# Tuning a nanobody against a Vibrio DUF952 protein

The starting design is a 122-residue nanobody that sits on a DUF952 domain-containing protein from Vibrio, using all three CDRs and a little framework. All structures and binding effects here come from computation, with nothing measured.

Target: MLYHLLTKDDYRKYESTEYYKPASFKNDGFIHLAYKEQVQKILDCFFVGVNEVYLLEIDINAVAQSLKDEPPAGIVDNGVLYPHLYSPLWKQAVVKTIRLVTDSAGALKANL

Starting nanobody: QVQLQESGGGLVQAGGSLRLSCAVSGSISRINLMGWYRQAPGKQREFVASISIGGITYYRDSVKGRFTISRDNAKNTVYLQMNSLKPEDTAVYYCNAVTLKSSSTFNPVGYWGQGTQVTVSS

Predicted structure:
């Protein structure tokens, strides 16, 4: 399974379309996804101060033809790659939506 | 343009201490993750430590308990306190800063400094 992380506003745009593209897609040509084991660090590092995040759980087989494992731009990494999706995200490829809200300590916990 | 400037490197005897600093300047609004990597001659660049904007720290196992990472968010500056230094800590230390291109989704981009030499003699 792959995951895509959205704020509430982007989740509403996702809900309203059959094929979803985040704003960054225009310049990047791909959508940043994550493997299960990468999700919690992304929340901890990149969604600080965000009270609500939606996880789109994506069937890897539904998007496999357009996936590349690549490092993020400008990061030299010791073999840690992220799945990049080189197409719009088809809504039917999403098998589950998980809504995360902050706990009493203000942390988002994925519990995947 | 984003610029990263490391300082604080040098020559120190084994068991000694050094404190590295890295200031980030330029058109960068929020630095989600700041950290340190190192590279010894003939080796791949390896992770040392990082700290998130929220204060969560990550360490390479071989430096845990000896190195302490911290950051000053108001100054966009990250620090690495390096205690109990060993000859195997000898390397060029590179500052790294990671930000998002957009606040609405995970879309990271990273920037690197030029490096500062740390040499630990026996």
């Amino acid at each position: 399974m792959l995951y895509h992380l959205l704020t509430k506003d982007d989740y509403r745009k996702y809900e309203s379309t059959e094929y979803y593209k985040p704003a960054s897609f225009k310049n990047d040509g791909f959508i940043h996804l994550a493997y299960k084991e990468q999700v919690q660090k992304i929340l901890d590092c990149f969604f600080v101060g965000v009270n609500e995040v939606y996880l789109l759980e994506i069937d890897i087989n539904a998007v496999a033809q357009s996936l590349k494992d690549e490092p993020p731009a400008g990061i030299v990494d010791n073999g840690v790659l992220y799945p990049h999706l080189y197409s719009p995200l088809w809504k039917q490829a999403v098998v589950k939506t998980i809504r995360l809200v902050t706990d009493s300590a203000g942390a988002l916990k994925a519990n995947l | 343009q984003v610029q990263l400037q490391e300082s604080g490197g040098g020559l120190v005897q084994a068991g000694g201490s050094l404190r590295l600093s890295c200031a980030v300047s330029g058109s960068i609004s929020r630095i989600n993750l700041m950290g340190w990597y190192r590279q010894a001659p003939g080796k791949q660049r390896e992770f040392v430590a990082s700290i998130s904007i929220g204060g969560i720290t990550y360490y390479r196992d071989s430096v845990k308990g000896r190195f302490t990472i911290s950051r000053d968010n108001a100054k966009n500056t990250v620090y690495l306190q390096m205690n109990s230094l060993k000859p195997e800590d000898t390397a060029v230390y590179y500052c790294n800063a990671v930000t998002l291109k957009s606040s609405s989704t995970f879309n990271p981009v990273g920037y690197w400094g030029q490096g500062t030499q740390v040499t630990v003699s026996s």

Numbering is sequential along each chain, not by an antibody scheme. CDR1 and CDR2 lie along the target's K41 to V48 stretch. CDR3 gathers around target F46, hydrogen bonds to T7 and D10, and forms a salt bridge from its K101 to target D28. Each mutant is made from the best design so far, the incumbent, and compared with it.

## Around target C45 and F46

For L100M in CDR3, predicted binding is about level with the incumbent. Leucine and methionine both rest against target F46, so either hydrophobic side chain seems to serve. Leucine stays.

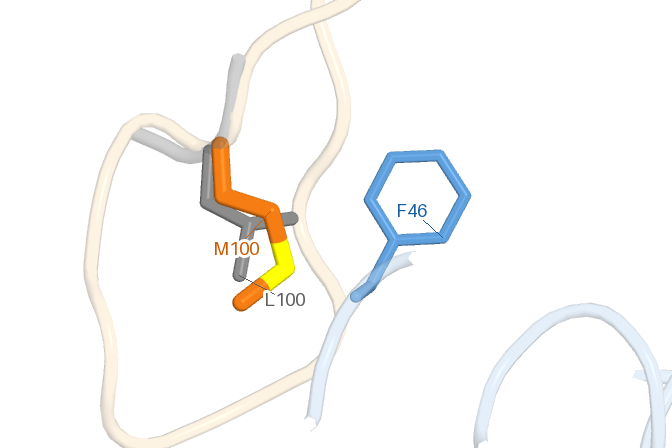
L100M beside target F46, with the old side chain gray, the new one orange and target residues blue. Each close-up shows one of several predicted models, with close polar atoms joined by dashes; only those that persist from model to model count as bonds in the text.

It seems from the model that S52T, in CDR2, binds less strongly than the incumbent. Both residues touch target C45, but binder N32 switches its hydrogen bond from the C45 backbone to that of F46, and binder F106 loses target Y82. The extra methyl may nudge the fit. Serine is kept.

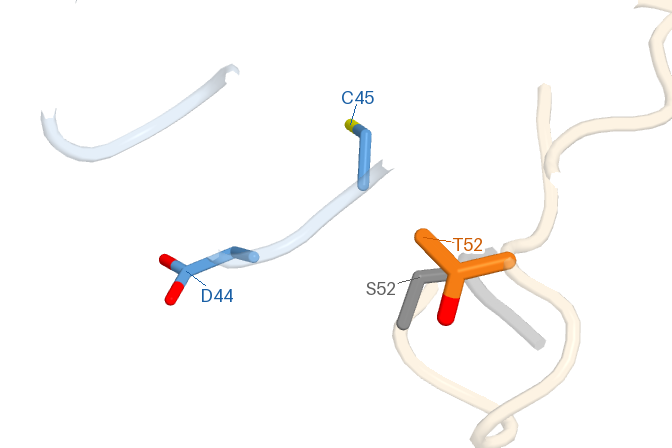
S52T with target D44 and C45.

P108F in CDR3 brings a large predicted loss in affinity. The proline lies against target H32 and P72, whereas the mutant cannot be placed reliably. Phenylalanine is bulkier and frees the backbone, either of which could upset the loop.

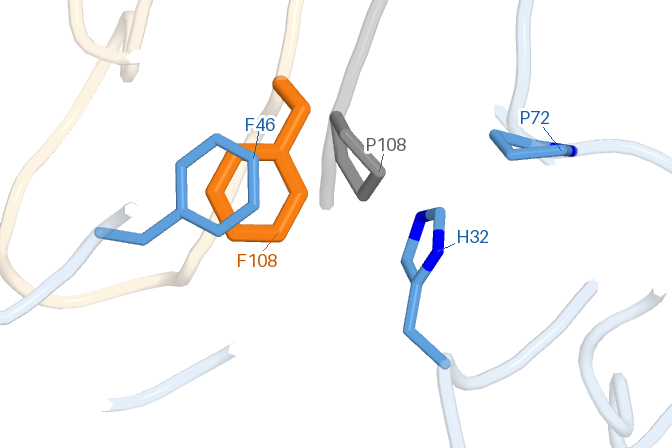
P108F with target H32, F46 and P72.

Incorporating N32D in CDR1 is expected to boost affinity. Aspartate keeps the contact with target F46 but gives up the hydrogen bond to the C45 backbone. Meanwhile binder L33 reaches F46, and S104 adds a hydrogen bond to target T7. The benefit may be indirect, since position 32's own contacts do not explain it. This becomes the incumbent.

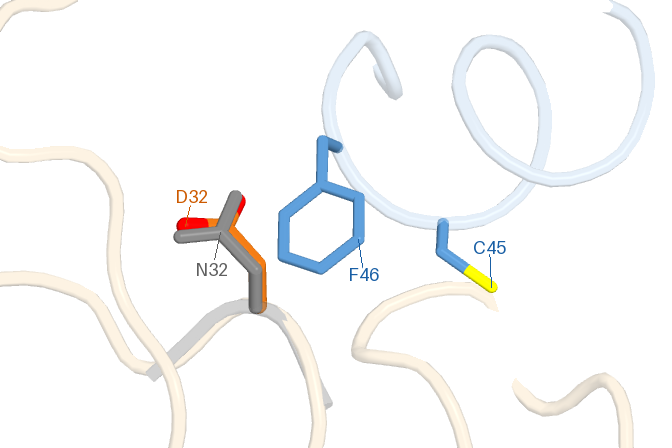
N32D with target C45 and F46.

Combining D32N, L100M and S103G puts predicted binding far below the incumbent. N32 still touches target F46, M100 adds target F47, and position 103 remains peripheral, but binder S104 loses all its hydrogen bonds to target T7 and D10. Undoing the aspartate and loosening CDR3 with glycine are both plausible causes, which this mutant cannot separate.

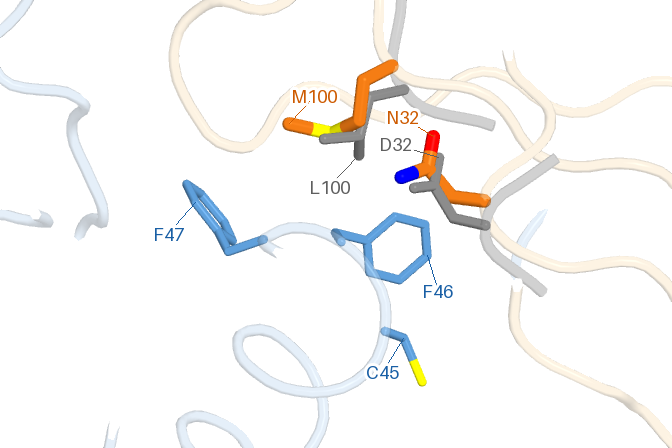
The D32N and L100M replacements with target C45, F46 and F47.

## CDR3 and the loops beside it

F106Y, in CDR3, appears to bind more strongly than the incumbent in the model. The ring keeps target I42, F46 and F47 and trades Y82 for H32, while a new hydrogen bond joins its backbone to that of target L5. That bond does not use the hydroxyl, so tyrosine probably helps by seating the loop differently. Binder V98, L100 and P108 also gain contacts, and Y106 is carried forward.

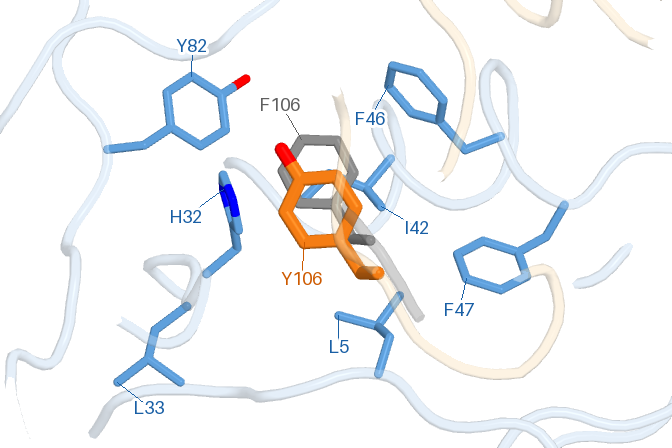
F106Y among target L5, H32, I42, F46, F47 and Y82.

The mutant with G54L, S104V and P108H shows a steep drop in computed affinity, and no dependable pose. G54 in CDR2 only grazes target V48, but S104 hydrogen bonds to target T7 and D10, and P108 fits against H32, F46 and A73. Losing the serine hydroxyl or the proline could matter, though no single replacement can be blamed.

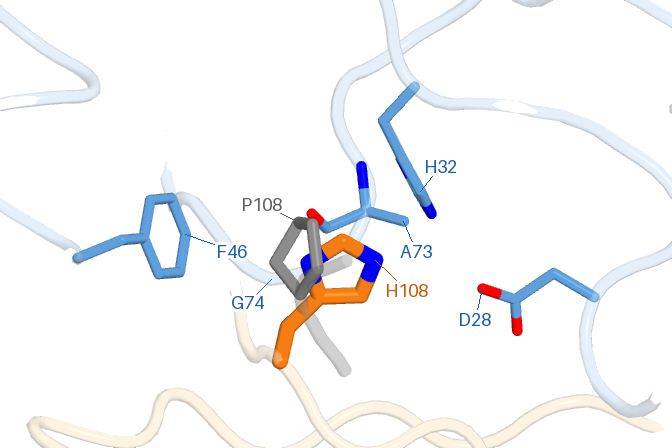
P108H with target D28, H32, F46, A73 and G74.

Making R30Y, D32I and L33F together in CDR1 is predicted to cut affinity sharply, again leaving the pose uncertain. The replacements remove the arginine that hydrogen bonds to the target's V48 backbone and the aspartate beside F46, and enlarge a leucine at the edge of the contact. Any of them could contribute.

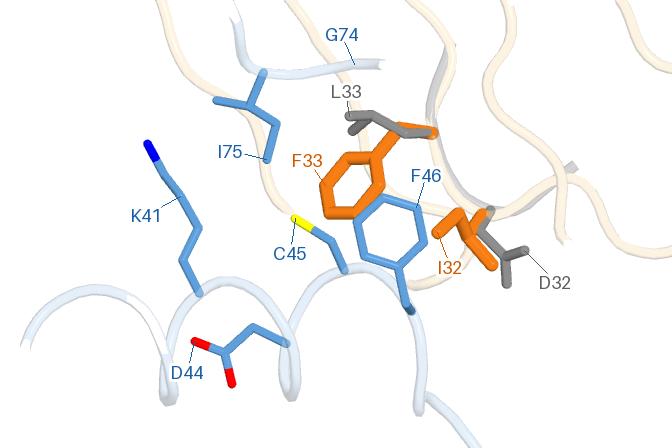
L33F and D32I laid onto the earlier design's pose, near target C45, F46, G74 and I75.

For N107F in CDR3, the prediction is a heavy loss relative to the incumbent. Asparagine hydrogen bonds to target S24 and touches H32. Phenylalanine instead lies against A23, S24, N27 and D28, and the salt bridge from binder K101 to D28 disappears. A large nonpolar ring seems ill suited to this mostly polar patch.

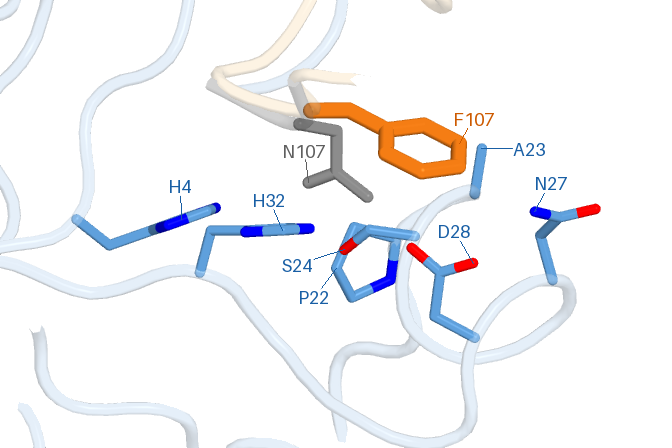
N107F with target A23, S24, N27, D28 and H32.

## The CDR3 tip, between target F46 and D10

It seems that S103R binds more tightly than the incumbent, as modelled. Serine only brushes target T7, while arginine is long enough to hydrogen bond to the F46 backbone. That apparently outweighs the contact lost between binder L100 and target F47, and R103 is adopted.

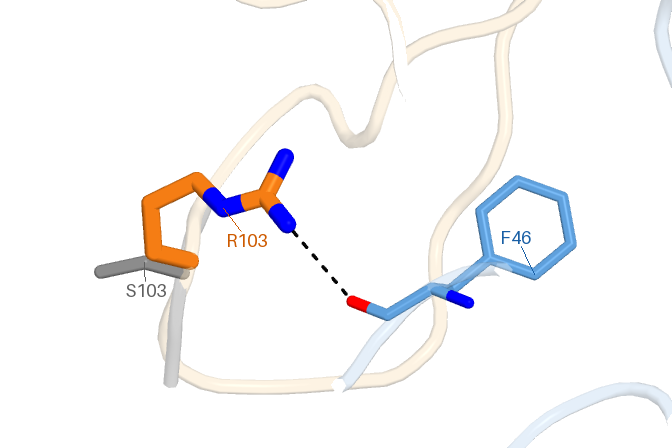
S103R with target F46.

Together, L100M, S104H and T105N give a predicted gain in affinity. M100 touches target F47 as well as F46. H104 keeps the backbone bonds to target T7, adds another hydrogen bond to it, and lies against D9 and D10. The serine's hydrogen bond to D10 goes, but N105 supplies one, where threonine only rested on L6 and D10. Polar side chains plausibly suit this acidic edge, but the credit belongs to the set, and all three are kept.

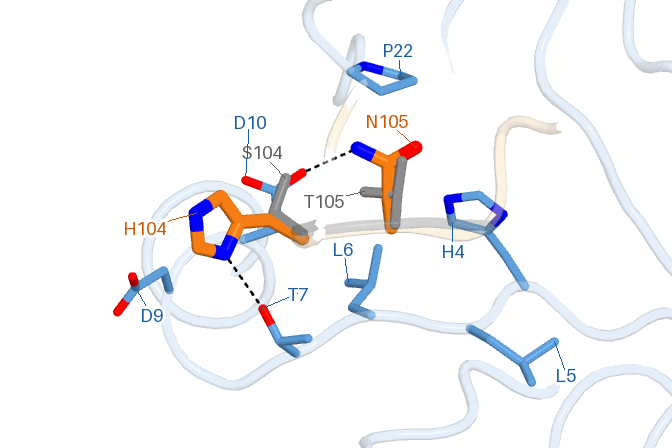
T105N and S104H with target L6, T7, D9 and D10.

## The aromatic cluster and its rim

Incorporating Y106V is expected to reduce affinity greatly, and no convincing pose emerges. A short, branched valine presumably cannot span target H32, I42, F46 and F47 as tyrosine does.

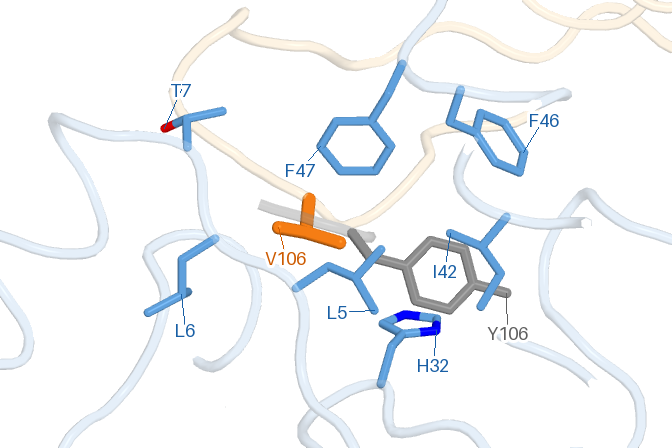
Y106V with target L5, H32, I42, F46 and F47.

With Y106E, predicted binding also falls far short of the incumbent, without a trustworthy pose. Glutamate removes the ring and brings a charge to a largely hydrophobic site. Taken with valine, it suggests that this position needs aromatic bulk.

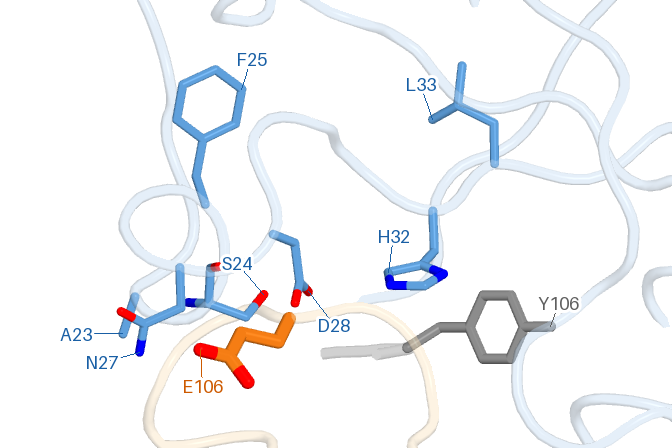
Y106E laid onto the earlier design's pose, near target S24, D28, H32 and L33.

L33F alone, in CDR1, looks much weaker than the incumbent in the prediction, and its placement is unresolved. The binder's leucine only skims target C45, so lost contacts hardly explain this. The ring may crowd the interface or the nanobody's own loops.

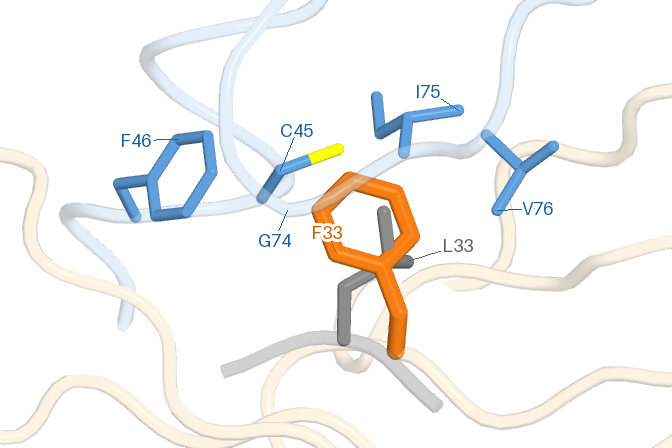
L33F with target C45, F46, G74, I75 and V76.

R103T comes out with a loss in computed affinity. Threonine gives up the hydrogen bond to the target's F46 backbone and merely brushes T7, much as serine does. Reach appears to matter here, so arginine stays.

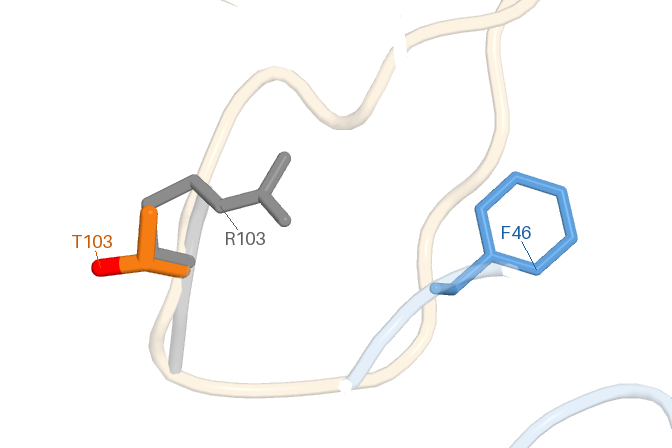
R103T with target F46.

Introducing D32E is predicted to lower affinity. Glutamate still touches target F46, but binder R103 loses its hydrogen bond to that residue's backbone. The charge is unchanged, so the extra length probably disturbs the local arrangement. Aspartate is retained.

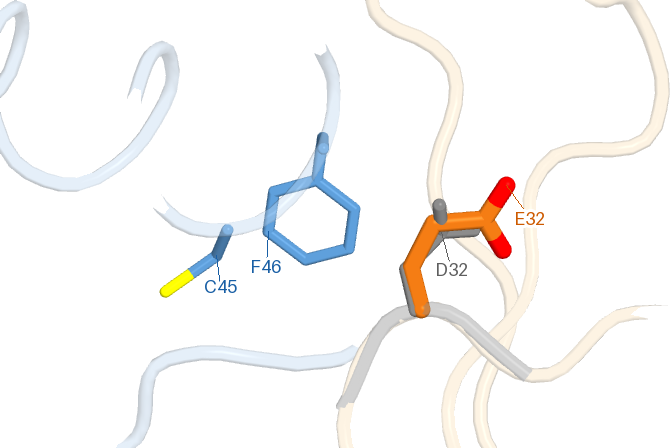
D32E with target C45 and F46.

## The whole interface

The best design carries N32D, L100M, S103R, S104H, T105N and F106Y. It is predicted to bind far better than the start, and its interface is modelled with confidence.

Final nanobody: QVQLQESGGGLVQAGGSLRLSCAVSGSISRIDLMGWYRQAPGKQREFVASISIGGITYYRDSVKGRFTISRDNAKNTVYLQMNSLKPEDTAVYYCNAVTMKSRHNYNPVGYWGQGTQVTVSS

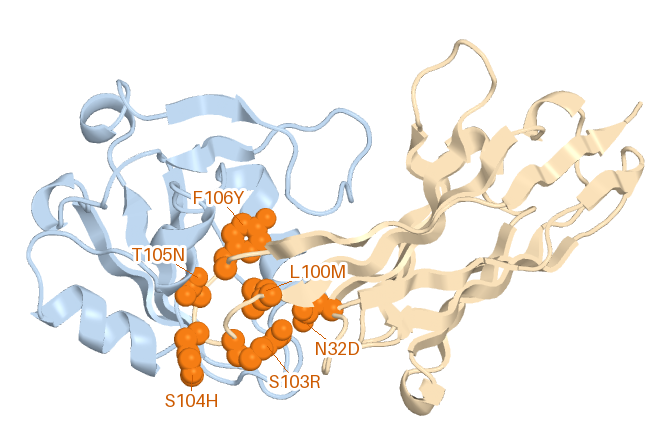
The final complex, with the target pale blue, the binder pale orange and side chains that differ from the start as orange spheres.

The predictions favor a binder built around target F46 and its neighbors H32, I42 and F47. That means an aromatic at binder position 106, with tyrosine ahead of phenylalanine, supported by P108, V98 and leucine or methionine at 100. Beside F46, aspartate at 32 does better than asparagine or glutamate, and a long hydrogen bond donor at 103 reaches the target backbone.

The rim appears to want polar partners: binder H104 and N105 for target T7, D9 and D10, N107 for S24, K101 for D28, and R30 for the V48 backbone. The predictions argue against phenylalanine at binder positions 33, 107 and 108, threonine in place of serine at 52, and a small or charged side chain at 106.